# A minibinder against a lipocalin-like protein

The starting design is an 88-residue minibinder that lays a helix, a strand and a loop against a lipocalin-like domain-containing protein from Crocinitomicaceae.

Target, possibly one domain of the full protein: MGFIKRYQLLIPAFIVGVSMFFACTKEKTPTPVTPEPTKWEKIAGHYKVYDTTGVYLYDMDLIHSHNNATNRDSIRFENFDGEFTFTTQQEETSNAPMNIAIGVHNLLYDSNSKRWRIFGPSYLDYNNYSNDTINLRFDKTNINYYISDLTPYYACDCKQIAVKQH

Starting design: GYDVTANVKLKGKTFIVEMTLSRDDSDPEQPIFNVDIKDIDTDDPEDRWNVAPLLHRNAARVYVEHLKQVEETGDEGYLELDLDKYLQ

The predicted pose of the binder on its target:
Amino acid sequence: MGFIKRYQLLIPAFIVGVSMFFACTKEKTPTPVTPEPTKWEKIAGHYKVYDTTGVYLYDMDLIHSHNNATNRDSIRFENFDGEFTFTTQQEETSNAPMNIAIGVHNLLYDSNSKRWRIFGPSYLDYNNYSNDTINLRFDKTNINYYISDLTPYYACDCKQIAVKQH
Amino acid sequence: GYDVTANVKLKGKTFIVEMTLSRDDSDPEQPIFNVDIKDIDTDDPEDRWNVAPLLHRNAARVYVEHLKQVEETGDEGYLELDLDKYLQ
């Protein structure tokens, strides 16, 4: 139980002496801490978008805006799916998960004036930003039907890979 | 539009959905049908992701089905819906 006996008489004297010398050292100035980028600062930017096989599809911009009166954030999707521009109000969340709401857009026009619906709920494992990448998922439905035939003429459960450019 | 409580079936599960059904006739030959989902009675996020896209995708069929049921029942606030019919 006293196997460290040779240090007991020296340690107290040494500790007291060293403590007196440490009181004279200058306090180290802390390095300024650079704030981590916010969720929206990470997400906003220019993207190249690919299909799930890696074939390039289109370029897209994500543009963040903040409404100070409501304390709400929005993302504008410019050239989404190569055709659409829309803005979706975002849910305020922590920085994890980094989810992006595409939202519900019941009427969008493509460059040929055809009518579309876009719907992008918070799918598990989709529409999250990670490592400059968003695995996009959304429903895209053609709505150029007539009153005599209300069947959707085209519908896609669309999956794409958006890669942020620097 | 119609505020409805819907009994929605999908793959052997039943959900209570609160939603608004609407129709925009700005172009009467190509109307726009909307579903505004207020609530899906489920604790499982995967159920919501299975149900909500089918409702939005099929908004026109859902609206017409509601009108048919109103004609049969007189109840504008209720809808029985079998989404398995729309999986095609």

On the binder's helix, A52, P53 and H56 gather around target F119, R57 forms a salt bridge with target D139, and A60 meets target Y145 and L150. Backbone hydrogen bonds join binder F33, on the strand, to target R117, and binder Q30, in the loop, to target R115.

All structures and effects described here come from computation, not experiment. Each variant is compared with its parent, the best design up to that point.

## P53R

Binder P53 lies in the helix against target F119 and D139. Arginine here greatly improves predicted binding, and the variant becomes the parent. R53 keeps both contacts and forms salt bridges with target D139 and D157, while binder E46 pairs with target R137. Matching this acidic patch with a positive charge probably drives the gain, and removing a proline may also help the helix.

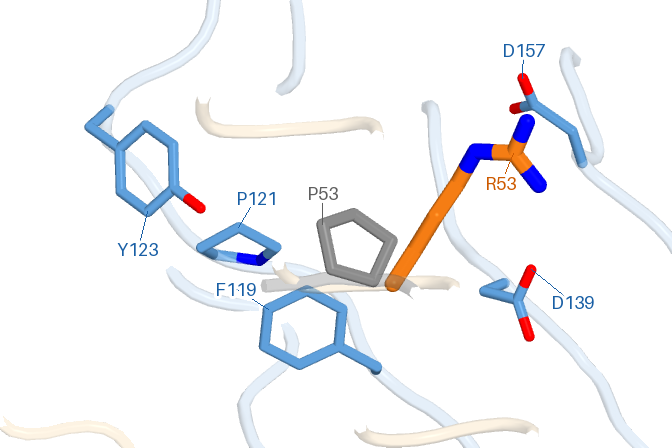
P53R beside target F119, D139 and D157, with the old side chain in gray, the new one in orange and target residues in blue. Dashes in these pictures mark polar contacts in a single prediction; the discussion ignores those that don't recur across predictions.

## I32R

On the binder's strand, I32 rests against target L107. Arginine is predicted to destabilize the complex severely and is not kept. R32 still reaches L107, but the backbone hydrogen bond between binder Q30 and target R115 disappears. A positive charge is probably a poor partner for a leucine with target arginines nearby.

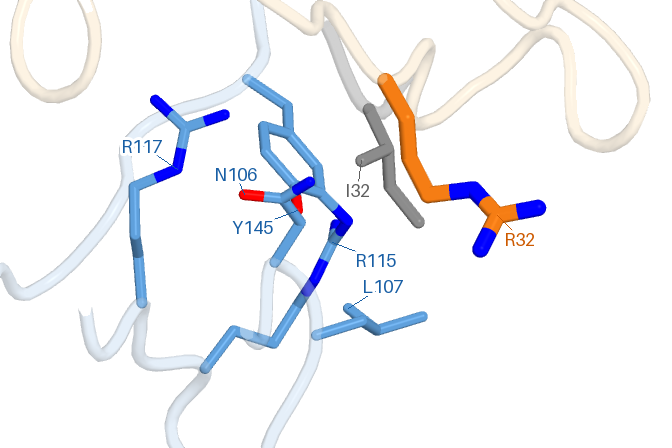
I32R with target L107, R115 and R117.

## H56G

Binder H56 touches target V104 and F119 and has a backbone hydrogen bond to target R117. With glycine, predicted binding is greatly reduced, so the parent stands. The hydrogen bond survives, but both packing contacts vanish. Leaving this surface bare, together with glycine's tendency to loosen a helix, may account for the loss.

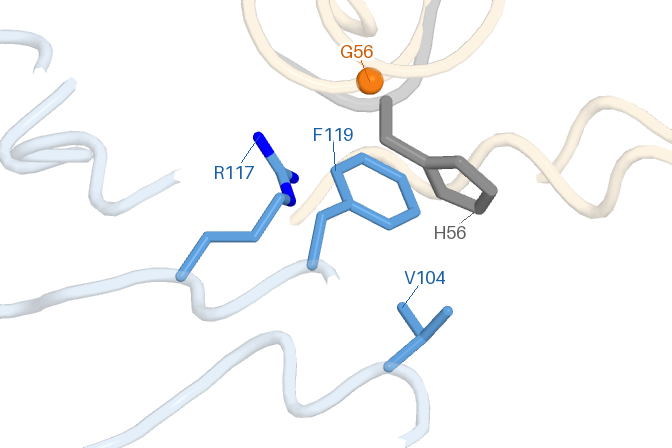
H56G with target V104, R117 and F119.

## Q30L

Binder Q30 lies along target R115, hydrogen bonding through both backbone and side chain. The leucine variant is less likely to bind, by the model, and is set aside. L30 touches target L107, R115 and Y145 but makes neither hydrogen bond. The added nonpolar contact apparently cannot replace them.

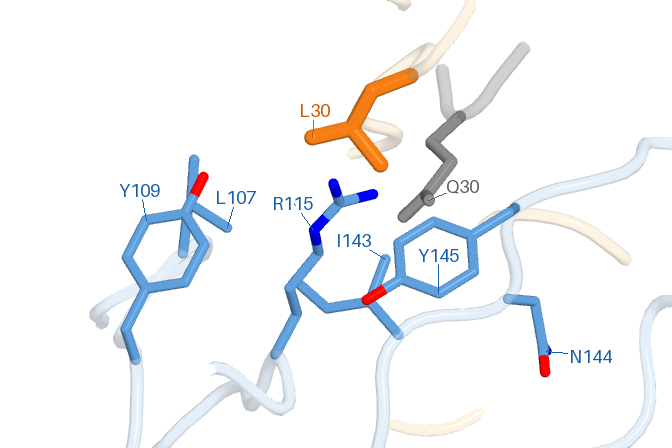
Q30L with target L107, R115 and Y145.

## H56W

Tryptophan replaces binder H56, the helix residue over target V104 and F119. The mutation is predicted to destabilize the complex strongly, and histidine stays. W56 adds contacts with target I118 and D139, but the backbone hydrogen bonds from this position to target R117 and from binder Q30 to target R115 are lost. The large ring probably pushes the partners out of alignment.

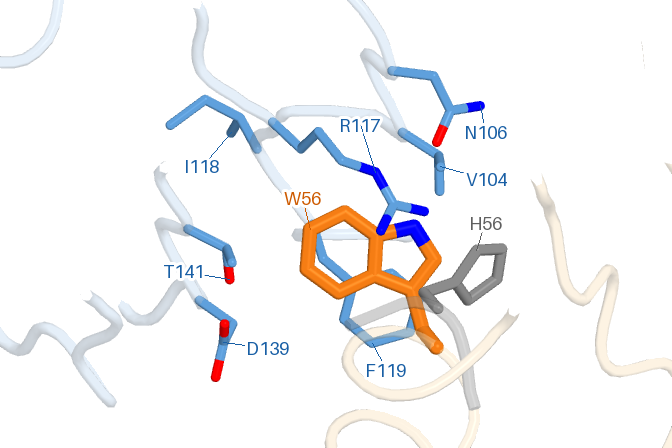
H56W with target V104, R117, I118, F119 and D139.

## P45G

Binder P45, early in the helix, only grazes target Y123 and L124. Glycine reduces predicted binding and is dropped. G45 remains near Y123, and binder W49 gains a contact with target G120. These small shifts do not explain the result, which may instead reflect a more flexible backbone.

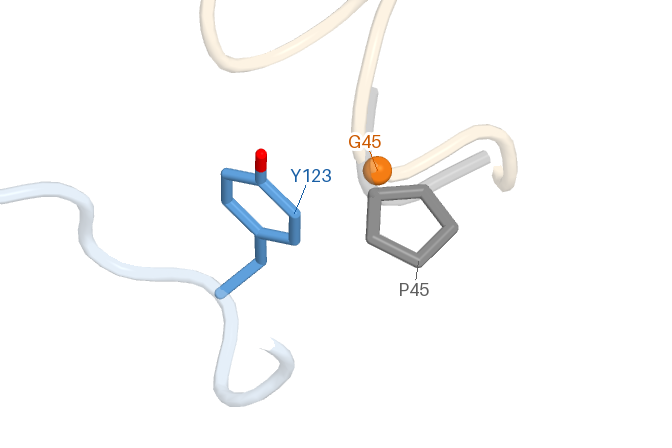
P45G beside target Y123.

## P31M

In the binder's loop, P31 makes glancing contact with target R115 and Y145. By the model, the methionine variant is much less likely to bind, so proline remains. M31 reaches target I147, while binder Q30 loses its packing and backbone hydrogen bond with R115. Proline probably holds the loop in a shape that presents Q30 to the target.

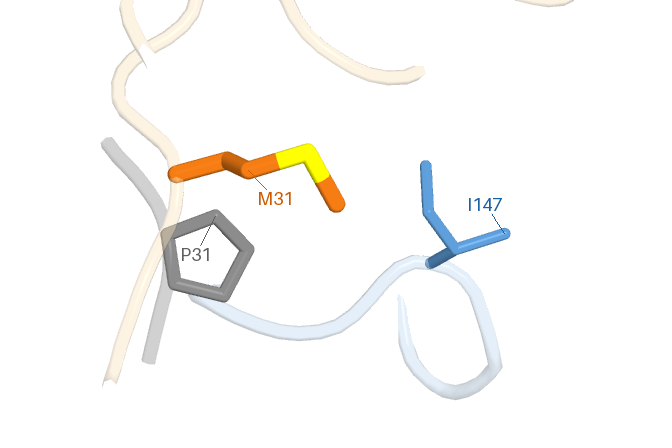
P31M beside target I147.

## A60P

Binder A60 sits against target Y145 and L150. Proline is predicted to destabilize the complex and is not carried forward. P60 keeps the contact with L150 but loses Y145. Lacking an amide hydrogen, proline may distort the helix where alanine fits closely.

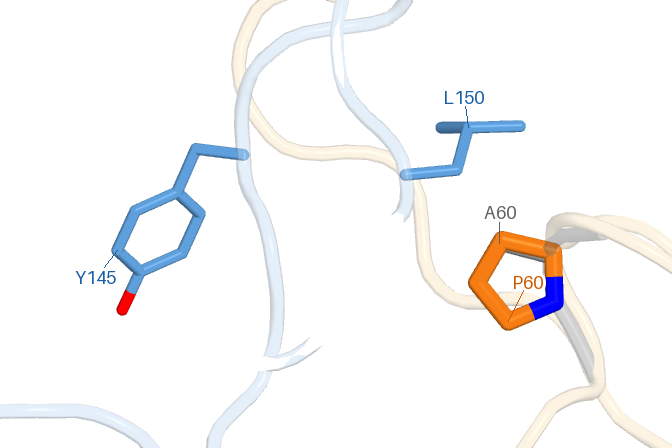
A60P with target Y145 and L150.

## A52V

The methyl group of binder A52 meets target F119. Predicted binding falls sharply with valine, leaving the parent in place. V52 still touches F119, but binder H56 parts from target V104. A branched side chain may be too bulky here, and valine also suits a helix less well than alanine.

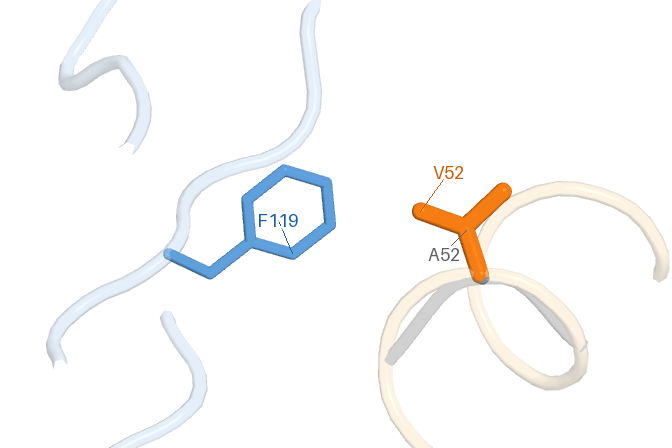
A52V beside target F119, with the old binder overlaid on the new pose.

## N34S

On the binder's strand, N34 touches target N106 and hydrogen bonds to it. Serine improves predicted binding, making P53R/N34S the parent. S34 gives up the hydrogen bond and only brushes target N106 and R117, so the contacts do not explain the gain. A smaller side chain may simply be easier to accommodate.

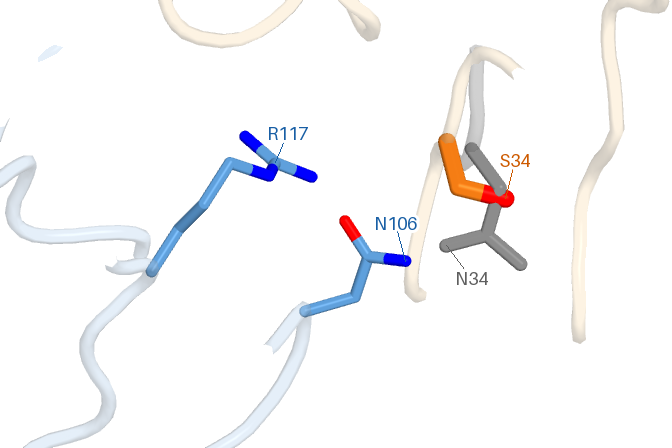
N34S with target N106 and R117.

## H56S

Serine replaces binder H56, which still covers target V104 and F119. Predicted binding is essentially unchanged, and the parent is retained. S56 loses V104 but keeps both the F119 contact and the backbone hydrogen bond to target R117. Glycine and tryptophan each lose one of these two, suggesting that the pair matters more than the ring, although those variants have a different parent.

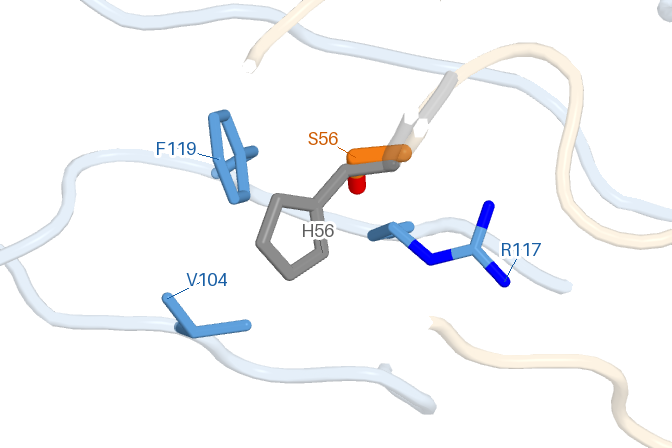
H56S with target V104, R117 and F119.

## P45K

In this parent, binder P45 leans on target L124. Lysine reduces predicted binding and is not adopted. K45 leaves L124 for target D125 and Y126, hydrogen bonding to the D125 backbone, while binder W49 loses target P121. As with glycine, giving up proline's rigidity may cost more than the new contacts return.

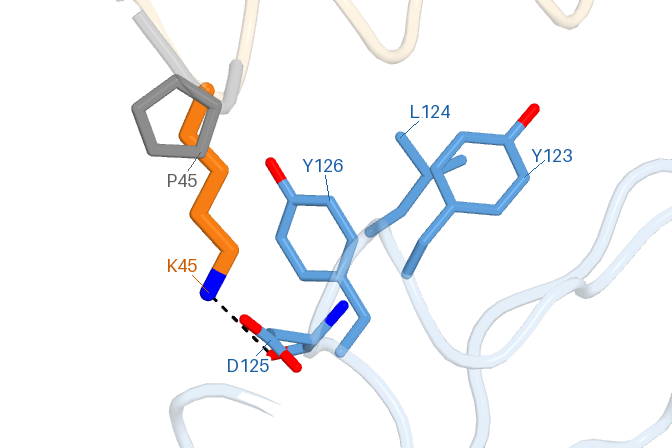
P45K with target L124, D125 and Y126.

## P31W

Binder P31 now has a backbone hydrogen bond to target R115. Tryptophan is predicted to destabilize the complex greatly, so the parent stands. W31 contacts target I147, and both it and binder Q30 lose their backbone bonds to R115. The resemblance to methionine supports a role for proline in shaping the loop.

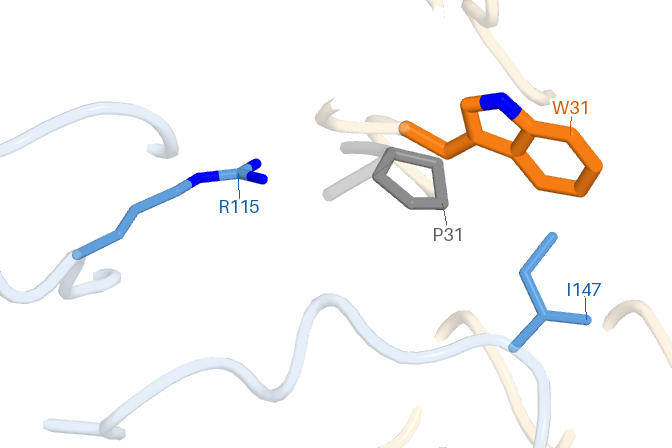
P31W with target R115 and I147.

## Q30L on the P53R/N34S parent

Leucine again replaces binder Q30, whose backbone and side chain still bond to target R115. This variant is far less likely to bind, by the model, and is discarded. L30 touches target R115 and Y145 without hydrogen bonding, and binder F33 loses Y145. Losses on both parents point to the importance of the polar link.

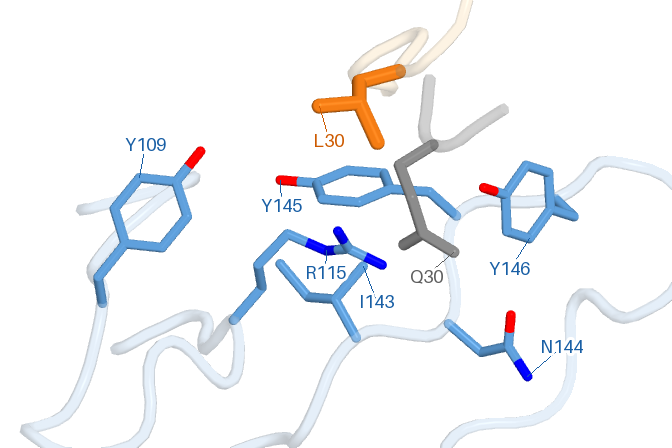
Q30L with target R115 and Y145.

## A60Y

Tyrosine replaces binder A60 next to target Y145 and L150. Predicted binding is greatly reduced, and alanine stays. Y60 touches target I147 and L150 but not Y145, while binder F33 also loses Y145 and binder V64 loses L150. The ring probably crowds this target loop away from its other partners.

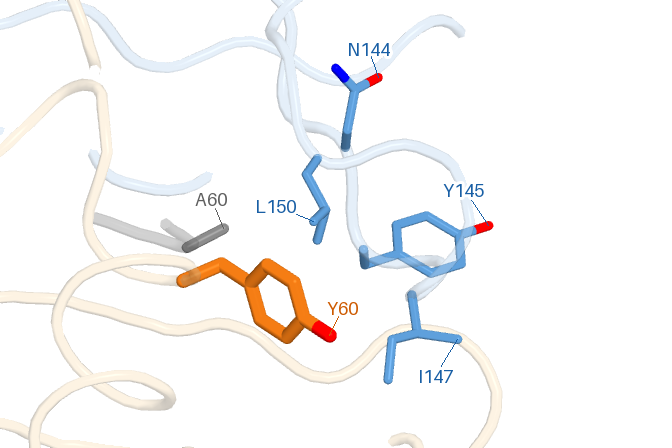
A60Y with target Y145, I147 and L150.

## S34G

Binder S34 lies just within reach of target N106 and R117. Glycine is predicted to destabilize the complex, so serine is kept. G34 has the same faint contacts, which leave the difference unexplained. Glycine's flexibility may unsettle the strand, outweighing any benefit of small size.

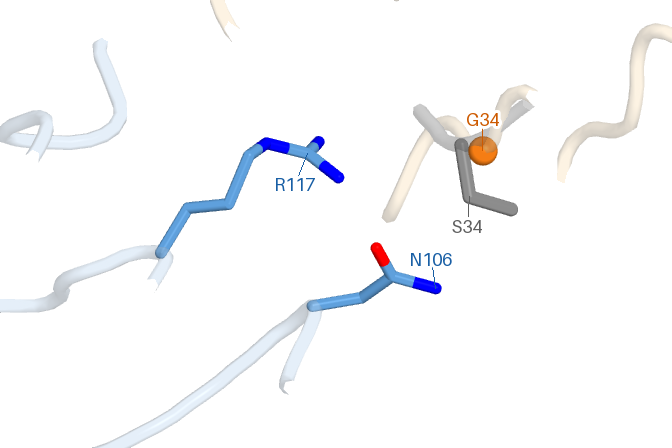
S34G with target N106 and R117.

## N58Y

On the binder's helix, N58 skims target P152. Tyrosine is predicted to stabilize the complex and is carried forward. Y58 settles against P152, with no contact changes elsewhere. Aromatic rings pair well with proline, and this added packing is the likely source of the gain.

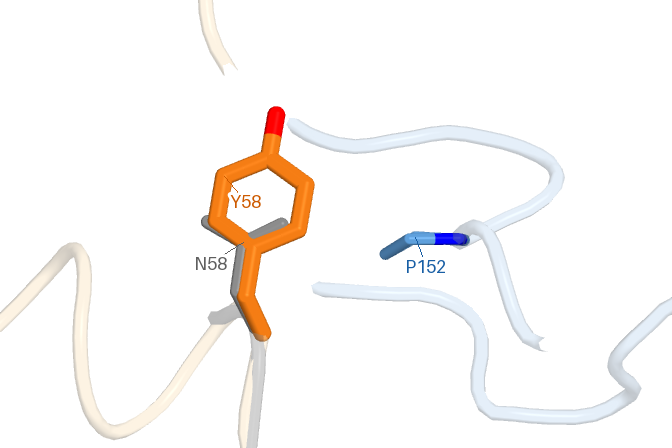
N58Y beside target P152.

## P53R/N34S/N58Y

The best design overall combines three mutations, and its predicted binding is greatly improved over the start.

Final design: GYDVTANVKLKGKTFIVEMTLSRDDSDPEQPIFSVDIKDIDTDDPEDRWNVARLLHRYAARVYVEHLKQVEETGDEGYLELDLDKYLQ

In its confidently modelled interface, binder R53 and R57 both form salt bridges with target D139, although the bridge from R53 to target D157 is no longer present. Binder E46 pairs with target R137, S34 rests against target N106, and W49 covers a broad patch that includes target F119, P121 and D157.

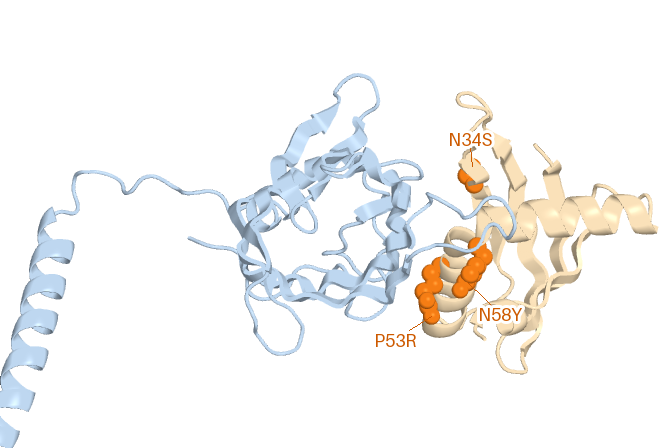
The final complex, with the target in pale blue, the binder in pale orange and the side chains of P53R/N34S/N58Y as orange spheres.

## What the target wants from a binder

The predictions favor a helix that covers target F119 and brings positive charge to target D139. On the binder, that means arginine at 53 alongside R57, a small alanine at both 52 and 60, and an aromatic ring at 58 for target P152. Binder position 56 accepts histidine or serine, each of which touches F119 while preserving the backbone bond to target R117. Binder F33, E46, W49 and R57 also contribute contacts, though no variant tests them.

Along the binder's loop and strand, the predictions favor a hydrogen-bonding glutamine at 30 facing target R115, proline at 31, nonpolar isoleucine at 32 and a small serine at 34. They disfavor extra bulk at 52, 56 or 60, proline at 53 or 60, glycine at 34 or 56, arginine at 32, and the tested replacements of P31 and P45. New contacts that come at the cost of the backbone hydrogen bonds to target R115 or R117 consistently accompany weaker predicted binding.